Nanobody substitutions against an Activator of Hsp90 ATPase homologue domain

Our target is an Activator of Hsp90 ATPase homologue 1/2-like C-terminal domain-containing protein. The site we are looking at draws on helix, strands and loops, and mixes aromatic side chains with polar and charged ones.

Here is the target: MATEITIGATVNAPVEVVWEYWTGPEHITQWNSASPDWHTTKAENDLRAGGKFLSRMEAKDGSFGFDFGGVYDEVIPNKLISYTLGDGRKAKITFTDEDEETQITTVFDAENQNSIEMQKSGWQAILDNFKKYTEAN

And here is the starting binder, a nanobody of 119 residues: QVQLQESGGGLVQAGGSLRLSCAASGSVSIINGLGWYRQAPGKEREFVAAIDNDGSTVYRDSVKGRFTISRDNAKNTVYLQMNSLKPEDTAVYYCAAFVVADPFTYRYWGQGTQVTVSS

Here is the predicted structure of the unmutated complex.
Amino acid sequence: MATEITIGATVNAPVEVVWEYWTGPEHITQWNSASPDWHTTKAENDLRAGGKFLSRMEAKDGSFGFDFGGVYDEVIPNKLISYTLGDGRKAKITFTDEDEETQITTVFDAENQNSIEMQKSGWQAILDNFKKYTEAN
Amino acid sequence: QVQLQESGGGLVQAGGSLRLSCAASGSVSIINGLGWYRQAPGKEREFVAAIDNDGSTVYRDSVKGRFTISRDNAKNTVYLQMNSLKPEDTAVYYCAAFVVADPFTYRYWGQGTQVTVSS
């Protein structure tokens, strides 16, 4: 049984806008990094149960790059996305419509190589970037 | 957990050579790449060279042709051969390990080894 980590954010935007920005590849490349020294150079998103997603992530100094991807388990527009990563870890993102705001909750399986604190901080930083990006547009 | 231990730093005259070593220990099977960074006094840490698990290398432009990164997978050790050293290469050199744990990469650091190039 995997340890689950929960993160969250309140985004000052309607759920339909949040959904568009979360799922659109042209938006994903703008927010999907944990720190300013990394950037996502390409995103592909087949948004359906059984569909695959892929983001190419690269350090801006050129030192390293990797592909982040997985397979969607469930997609309910404006409400829920869940997926399985290549290593078998699962994530579930819930979008709760609060009128002109959206509550995002992510629950994901921890891996056992890095501390819970490091994992939570990294996933939260990406979510915070999403919030900033979405609220600026 | 990954631990990195650098060695091979020291004082050398301009035009000289040094070979840095970095031994990785702990959960070494999770390492996806190894590299070197450096930090001179009053400056930000900067990328020098990296090598991935497939043996592909990348170098900072200012060291291309002078520095060579290599690895010995059996010893979990990465090397930086530094030739034609210049005073501007003076810095603390840090070994780095890149560990991919989707959706991001962790970067583990060694303690650093001082390289001083005198004119």

Nothing here has been measured; every structure and every outcome is a prediction. Residues are numbered sequentially along each chain, rather than by an antibody scheme.

At the start, the binder's CDR3 loop supplies most of the contacts, with others from CDR1, CDR2 and the framework. We compare each mutant with the incumbent, the best design up to that point.

1. Predicted binding to the target, given P103M, stays about level. The binder's Pro103, in CDR3, rests against target Phe68, Trp123 and Ile126. Methionine keeps those partners and reaches Met57. Meanwhile, binder Asp102 rearranges its contacts with target Arg89 and gains Trp123, and binder Tyr108 loses a hydrogen bond to target Asn114. Gains and losses may cancel, and we keep proline.

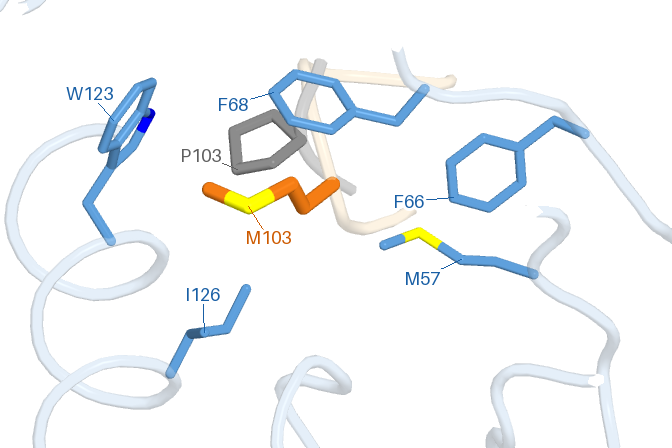
P103M is shown near target Met57, Phe68, Trp123 and Ile126, with the old side chain gray, the new one orange and target residues blue. These views use one predicted model apiece and draw its polar contacts as dashes; the text goes by what most predictions agree on, which may be fewer bonds.

2. With N32L, the modelled hold on the target loosens. The binder's Asn32, in CDR1, lies against target Phe64. Leucine might seem a natural partner for that ring, but it only grazes it, and binder Thr105 loses its Phe64 contact too.

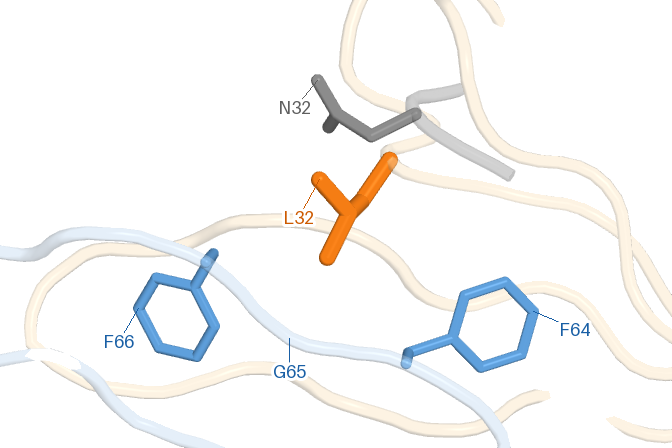
N32L is shown beside target Phe64, Gly65 and Phe66.

3. For the Y106W mutant, binding is expected to stay about level with the incumbent. Tyrosine and tryptophan at this CDR3 position both lie against target Asn114 and Met118. Only tyrosine makes a hydrogen bond to the backbone of Gln119, so that bond appears dispensable here. Tyrosine stays.

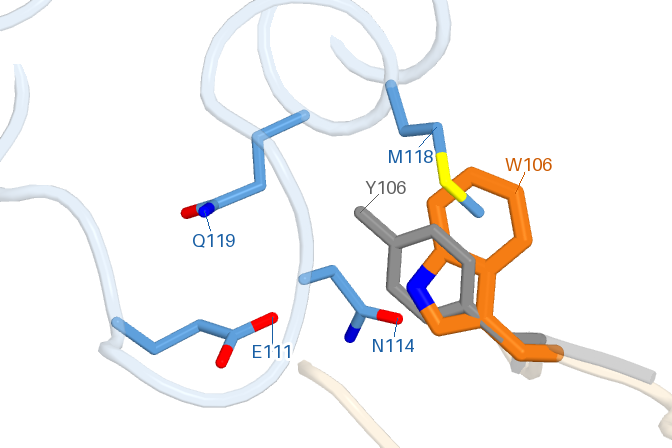
Y106W is shown with target Asn114, Met118 and Gln119.

4. The binder is next modified through F98G, and its predicted affinity falls sharply. Its Phe98, in CDR3, meets target Phe64 ring to ring. With glycine, the binder cannot be placed reliably on the target. Losing the ring may cost both a hydrophobic contact and support for the loop.

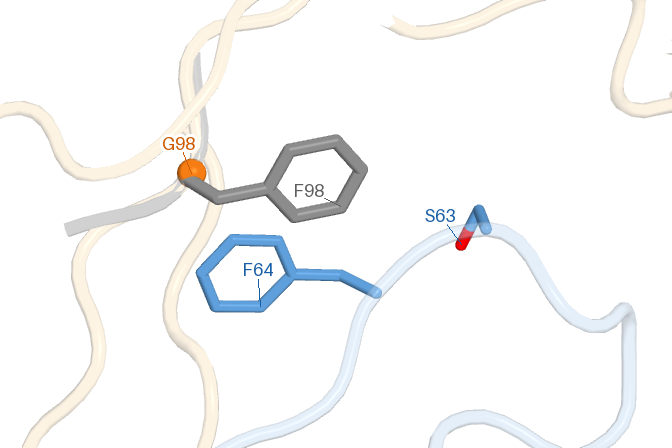
F98G is laid onto the incumbent's pose beside target Ser63 and Phe64.

5. Computed binding, given N32R, is essentially unchanged. Arginine in CDR1 keeps the contact that asparagine makes with target Phe64. Set beside the leucine result, this suggests that maintaining the contact matters more than being hydrophobic. We keep asparagine.

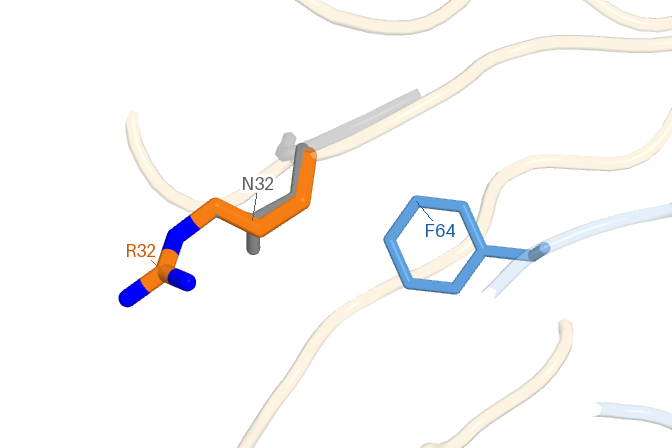
N32R is shown beside target Phe64.

6. With D102G, the predicted hold on the target tightens greatly. The binder's Asp102, in CDR3, sits against target Phe68 and has a backbone hydrogen bond with Arg89. Glycine only brushes Phe66, Phe68 and Arg89, so contacts do not explain the gain. Perhaps it avoids burying a charge beside aromatic rings, or lets the loop turn more easily. This mutant becomes the incumbent.

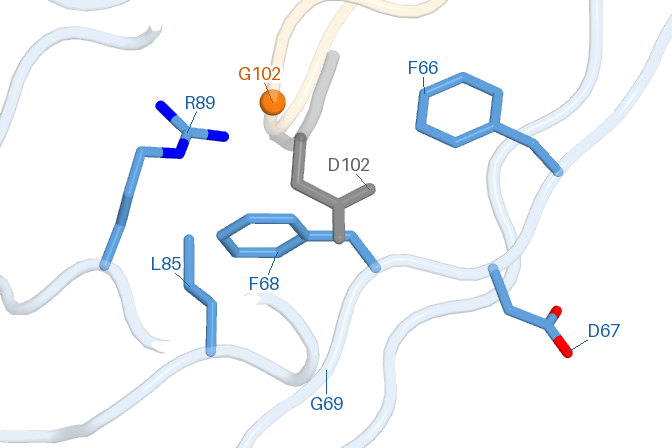
D102G is shown among target Phe66, Phe68, Leu85 and Arg89.

7. Once R107Y is introduced, binding is expected to decrease steeply relative to the incumbent. The binder's Arg107, in CDR3, forms a salt bridge with target Asp37 in the starting design, though in the incumbent it just skims Trp38 and Asp61. The tyrosine mutant yields no trustworthy bound arrangement. A positive charge may be important near these target aspartates.

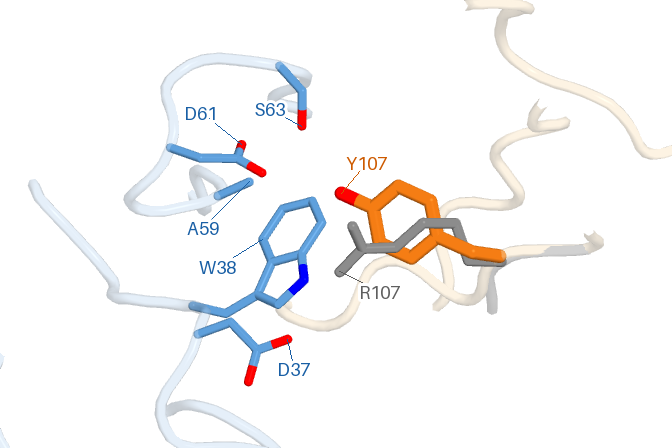
R107Y is laid onto the incumbent's pose near target Asp37, Trp38 and Asp61.

8. The next substitution is T105I, and predicted affinity falls. The binder's Thr105, in CDR3, fits against target Trp38, Phe64 and Phe66. Isoleucine loses Phe66, and binder Val100 parts from target Phe64. The extra bulk may nudge the loop away from these rings.

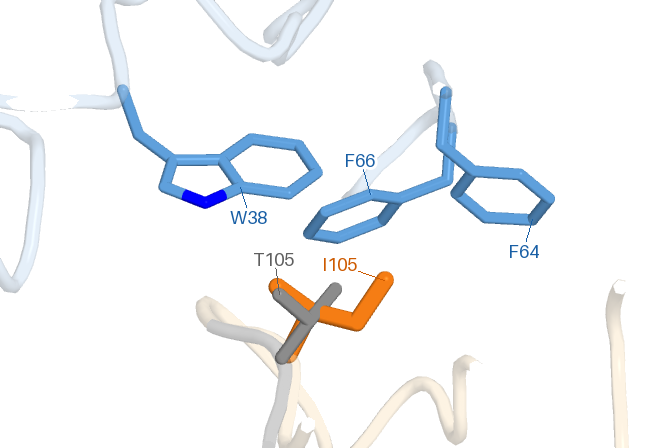
T105I is shown with target Trp38, Phe64 and Phe66.

9. Modelled binding, given P103I, drops a long way. Isoleucine touches target Phe68, Trp123 and Ile126, just as proline does, so the partners offer no explanation. Proline's ring restricts the backbone, and the loop may depend on that shape.

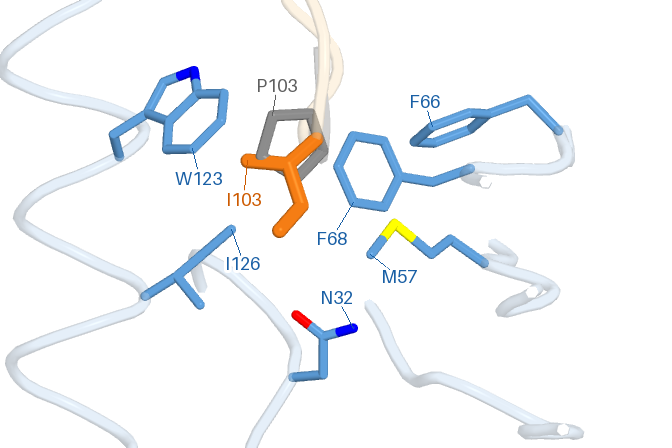
P103I is shown against target Phe68, Trp123 and Ile126.

10. With G102I, the computed hold loosens dramatically. Where glycine makes little contact, isoleucine presses on target Phe66, Phe68 and Leu85 and restores the backbone hydrogen bond with Arg89. Notice that more contact need not mean a better design. Both a charged and a hydrophobic residue trail glycine, which points toward size or backbone freedom as the cause.

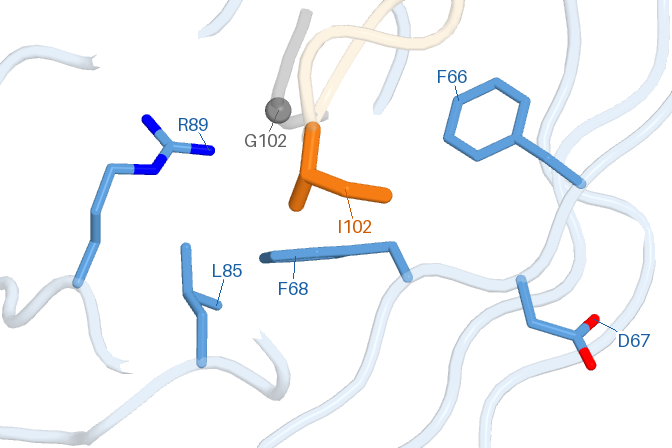
G102I is shown among target Phe66, Phe68, Leu85 and Arg89.

11. When P103M is made again, now beside binder Gly102, binding is expected to decrease greatly. Methionine again adds target Met57 to proline's partners, but binder Phe104 loses target Ala34, and binder Thr105 loses target Phe66. The same substitution is neutral beside Asp102, so proline's rigidity may matter more next to a flexible glycine.

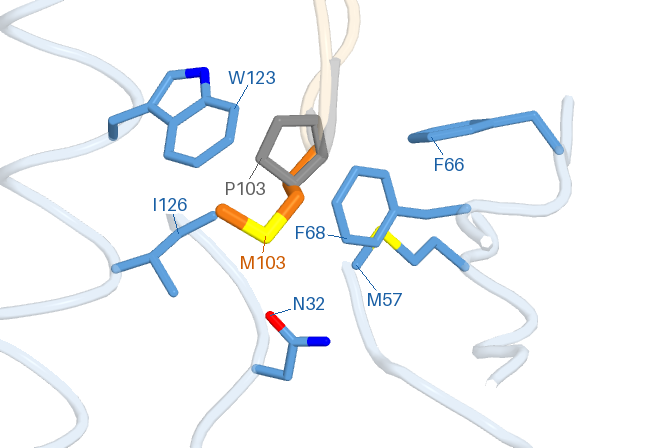
P103M is shown with target Met57, Phe66, Phe68, Trp123 and Ile126.

12. We modify the binder through F104S, and its predicted affinity falls. Its Phe104, in CDR3, spans target Ala34 and the helical residues Gln119, Gly122 and Trp123, whereas serine reaches only Gly122. Binder Tyr106 gains a hydrogen bond to the backbone of target Gly122, and binder Arg107 a salt bridge with target Asp61. These apparently cannot replace the ring's broad coverage.

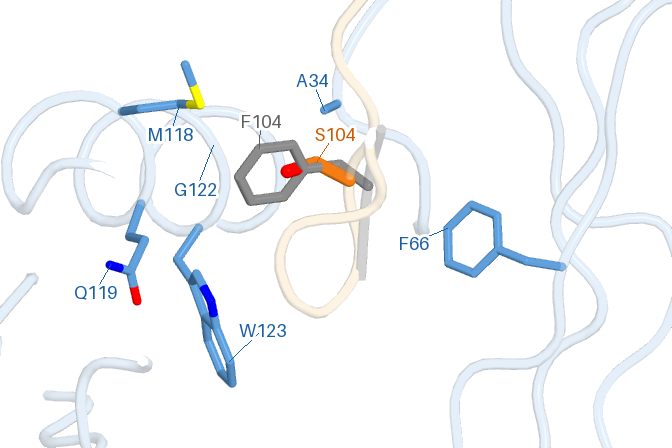
F104S is shown near target Ala34, Gln119, Gly122 and Trp123.

13. Predicted binding, given A101I, rises. In the incumbent's CDR3, Ala101 hardly reaches target Asn114 and Trp123. Isoleucine settles against Asn114, Met118 and Gln119, plausibly filling spare room beside the helix, where methionine offers a nonpolar partner. We carry A101I forward with D102G.

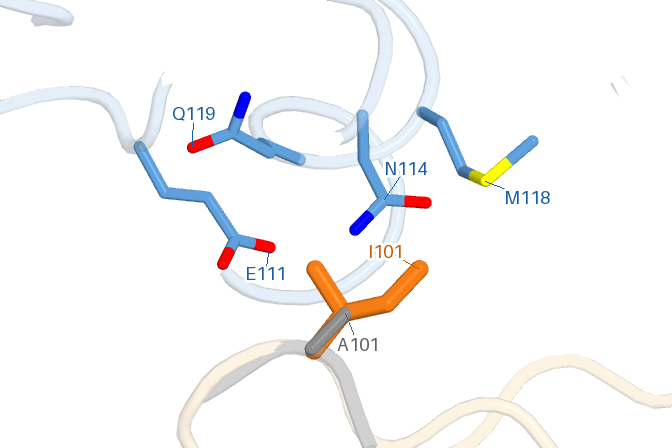
A101I is shown beside target Asn114, Met118 and Gln119.

14. With P103W, the modelled hold becomes much looser. Tryptophan retains target Phe68, Trp123 and Ile126 and adds the target's Trp31 and Asn32, while binder Phe104 gains target Ile126. Added contacts do not account for a loss, and again the likely cost is giving up proline's compact, constrained shape.

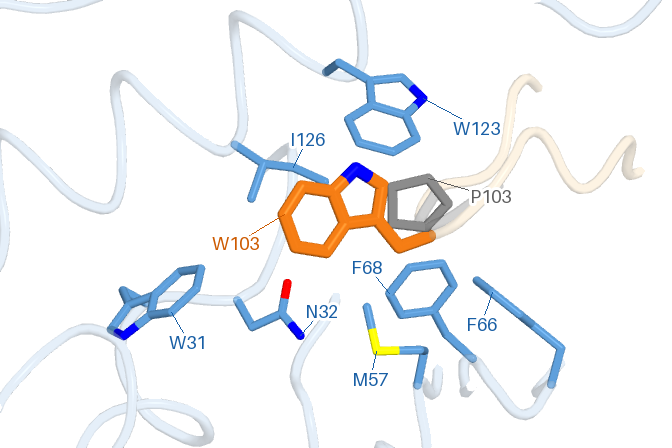
P103W is shown among target Trp31, Asn32, Phe68, Trp123 and Ile126.

15. For the T105A mutant, binding is expected to increase relative to the incumbent. Alanine keeps target Trp38 and Phe66 but gives up Phe64, and binder Arg107 gains a salt bridge with target Asp61. Recalling isoleucine here, we can infer that a small side chain lets the loop seat more comfortably. T105A joins the incumbent.

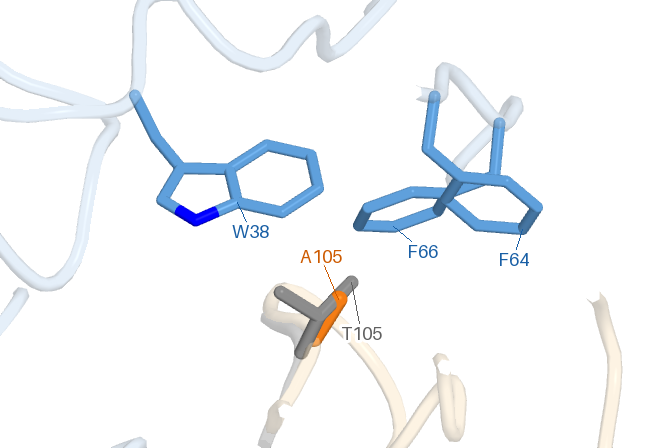
T105A is shown with target Trp38, Phe64 and Phe66.

16. The binder is changed through I101Y, and its computed affinity falls. Tyrosine meets the same target residues as isoleucine: Asn114, Met118 and Gln119. The contacts leave the reason open, though a branched aliphatic group may fit better than a long, flat ring.

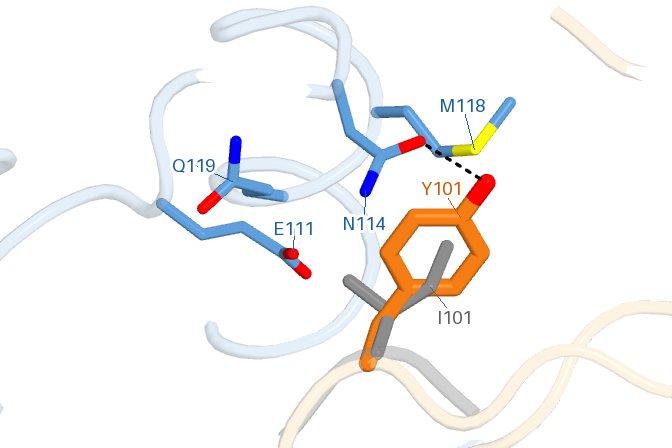
I101Y is shown beside target Asn114, Met118 and Gln119.

17. Predicted binding, given F104I, drops. The incumbent's Phe104 lies on target Ala34 and Gly122, and isoleucine adds Trp123 and Ile126. Binder Pro103 also gains target Met57, and binder Tyr106 a hydrogen bond to the backbone of target Met118. These gains leave the drop unexplained, but together with serine, the result suggests a preference for a flat ring over the helix at Gly122.

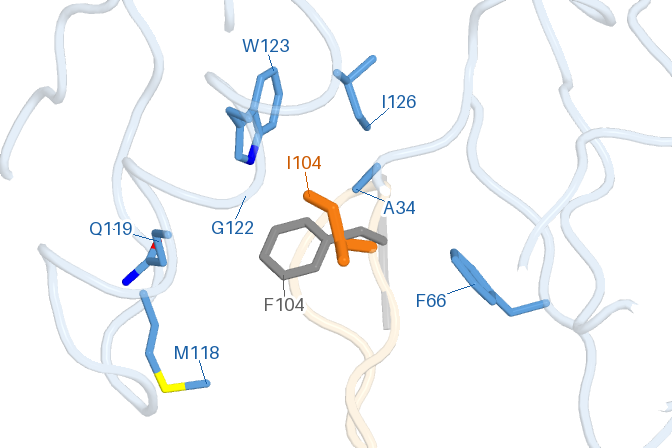
F104I is shown near target Ala34, Gly122, Trp123 and Ile126.

The best design overall carries A101I, D102G and T105A. It is predicted to bind far better than the starting nanobody, and its interface is modelled with confidence.

Here is its sequence: QVQLQESGGGLVQAGGSLRLSCAASGSVSIINGLGWYRQAPGKEREFVAAIDNDGSTVYRDSVKGRFTISRDNAKNTVYLQMNSLKPEDTAVYYCAAFVVIGPFAYRYWGQGTQVTVSS

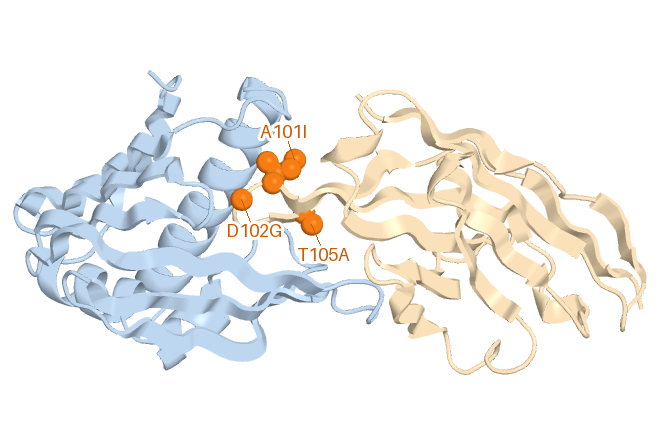
The final complex is shown with the target pale blue, the binder pale orange, and the substitutions A101I, D102G and T105A as orange spheres.

So what does this target want from a binder? The predictions favor a largely nonpolar CDR3 with bulk in particular places: phenylalanine at 98 against target Phe64, isoleucine at 101 beside target Met118, and phenylalanine at 104 over target Gly122. They favor glycine at 102 followed by proline at 103, which meets target Phe68, Trp123 and Ile126. They also favor a small residue at 105, against target Trp38 and Phe66, and arginine at 107, pairing with target Asp37 and Asp61.

There is some latitude at binder position 32, for asparagine or arginine, and at 106, for tyrosine or tryptophan. The binder's Tyr37, Phe47, Val58 and Val100 engage the target stretch from Asp61 to Phe66, and its Ile30 meets target Gln113, but their preferences remain untested.

The predictions argue against leucine at binder position 32, tyrosine at 101, bulk at 102 or 105, replacing proline once glycine precedes it, and giving up Phe98, Phe104 or Arg107. Across these mutants, they appear to favor the fit of the loop over the sheer amount of contact.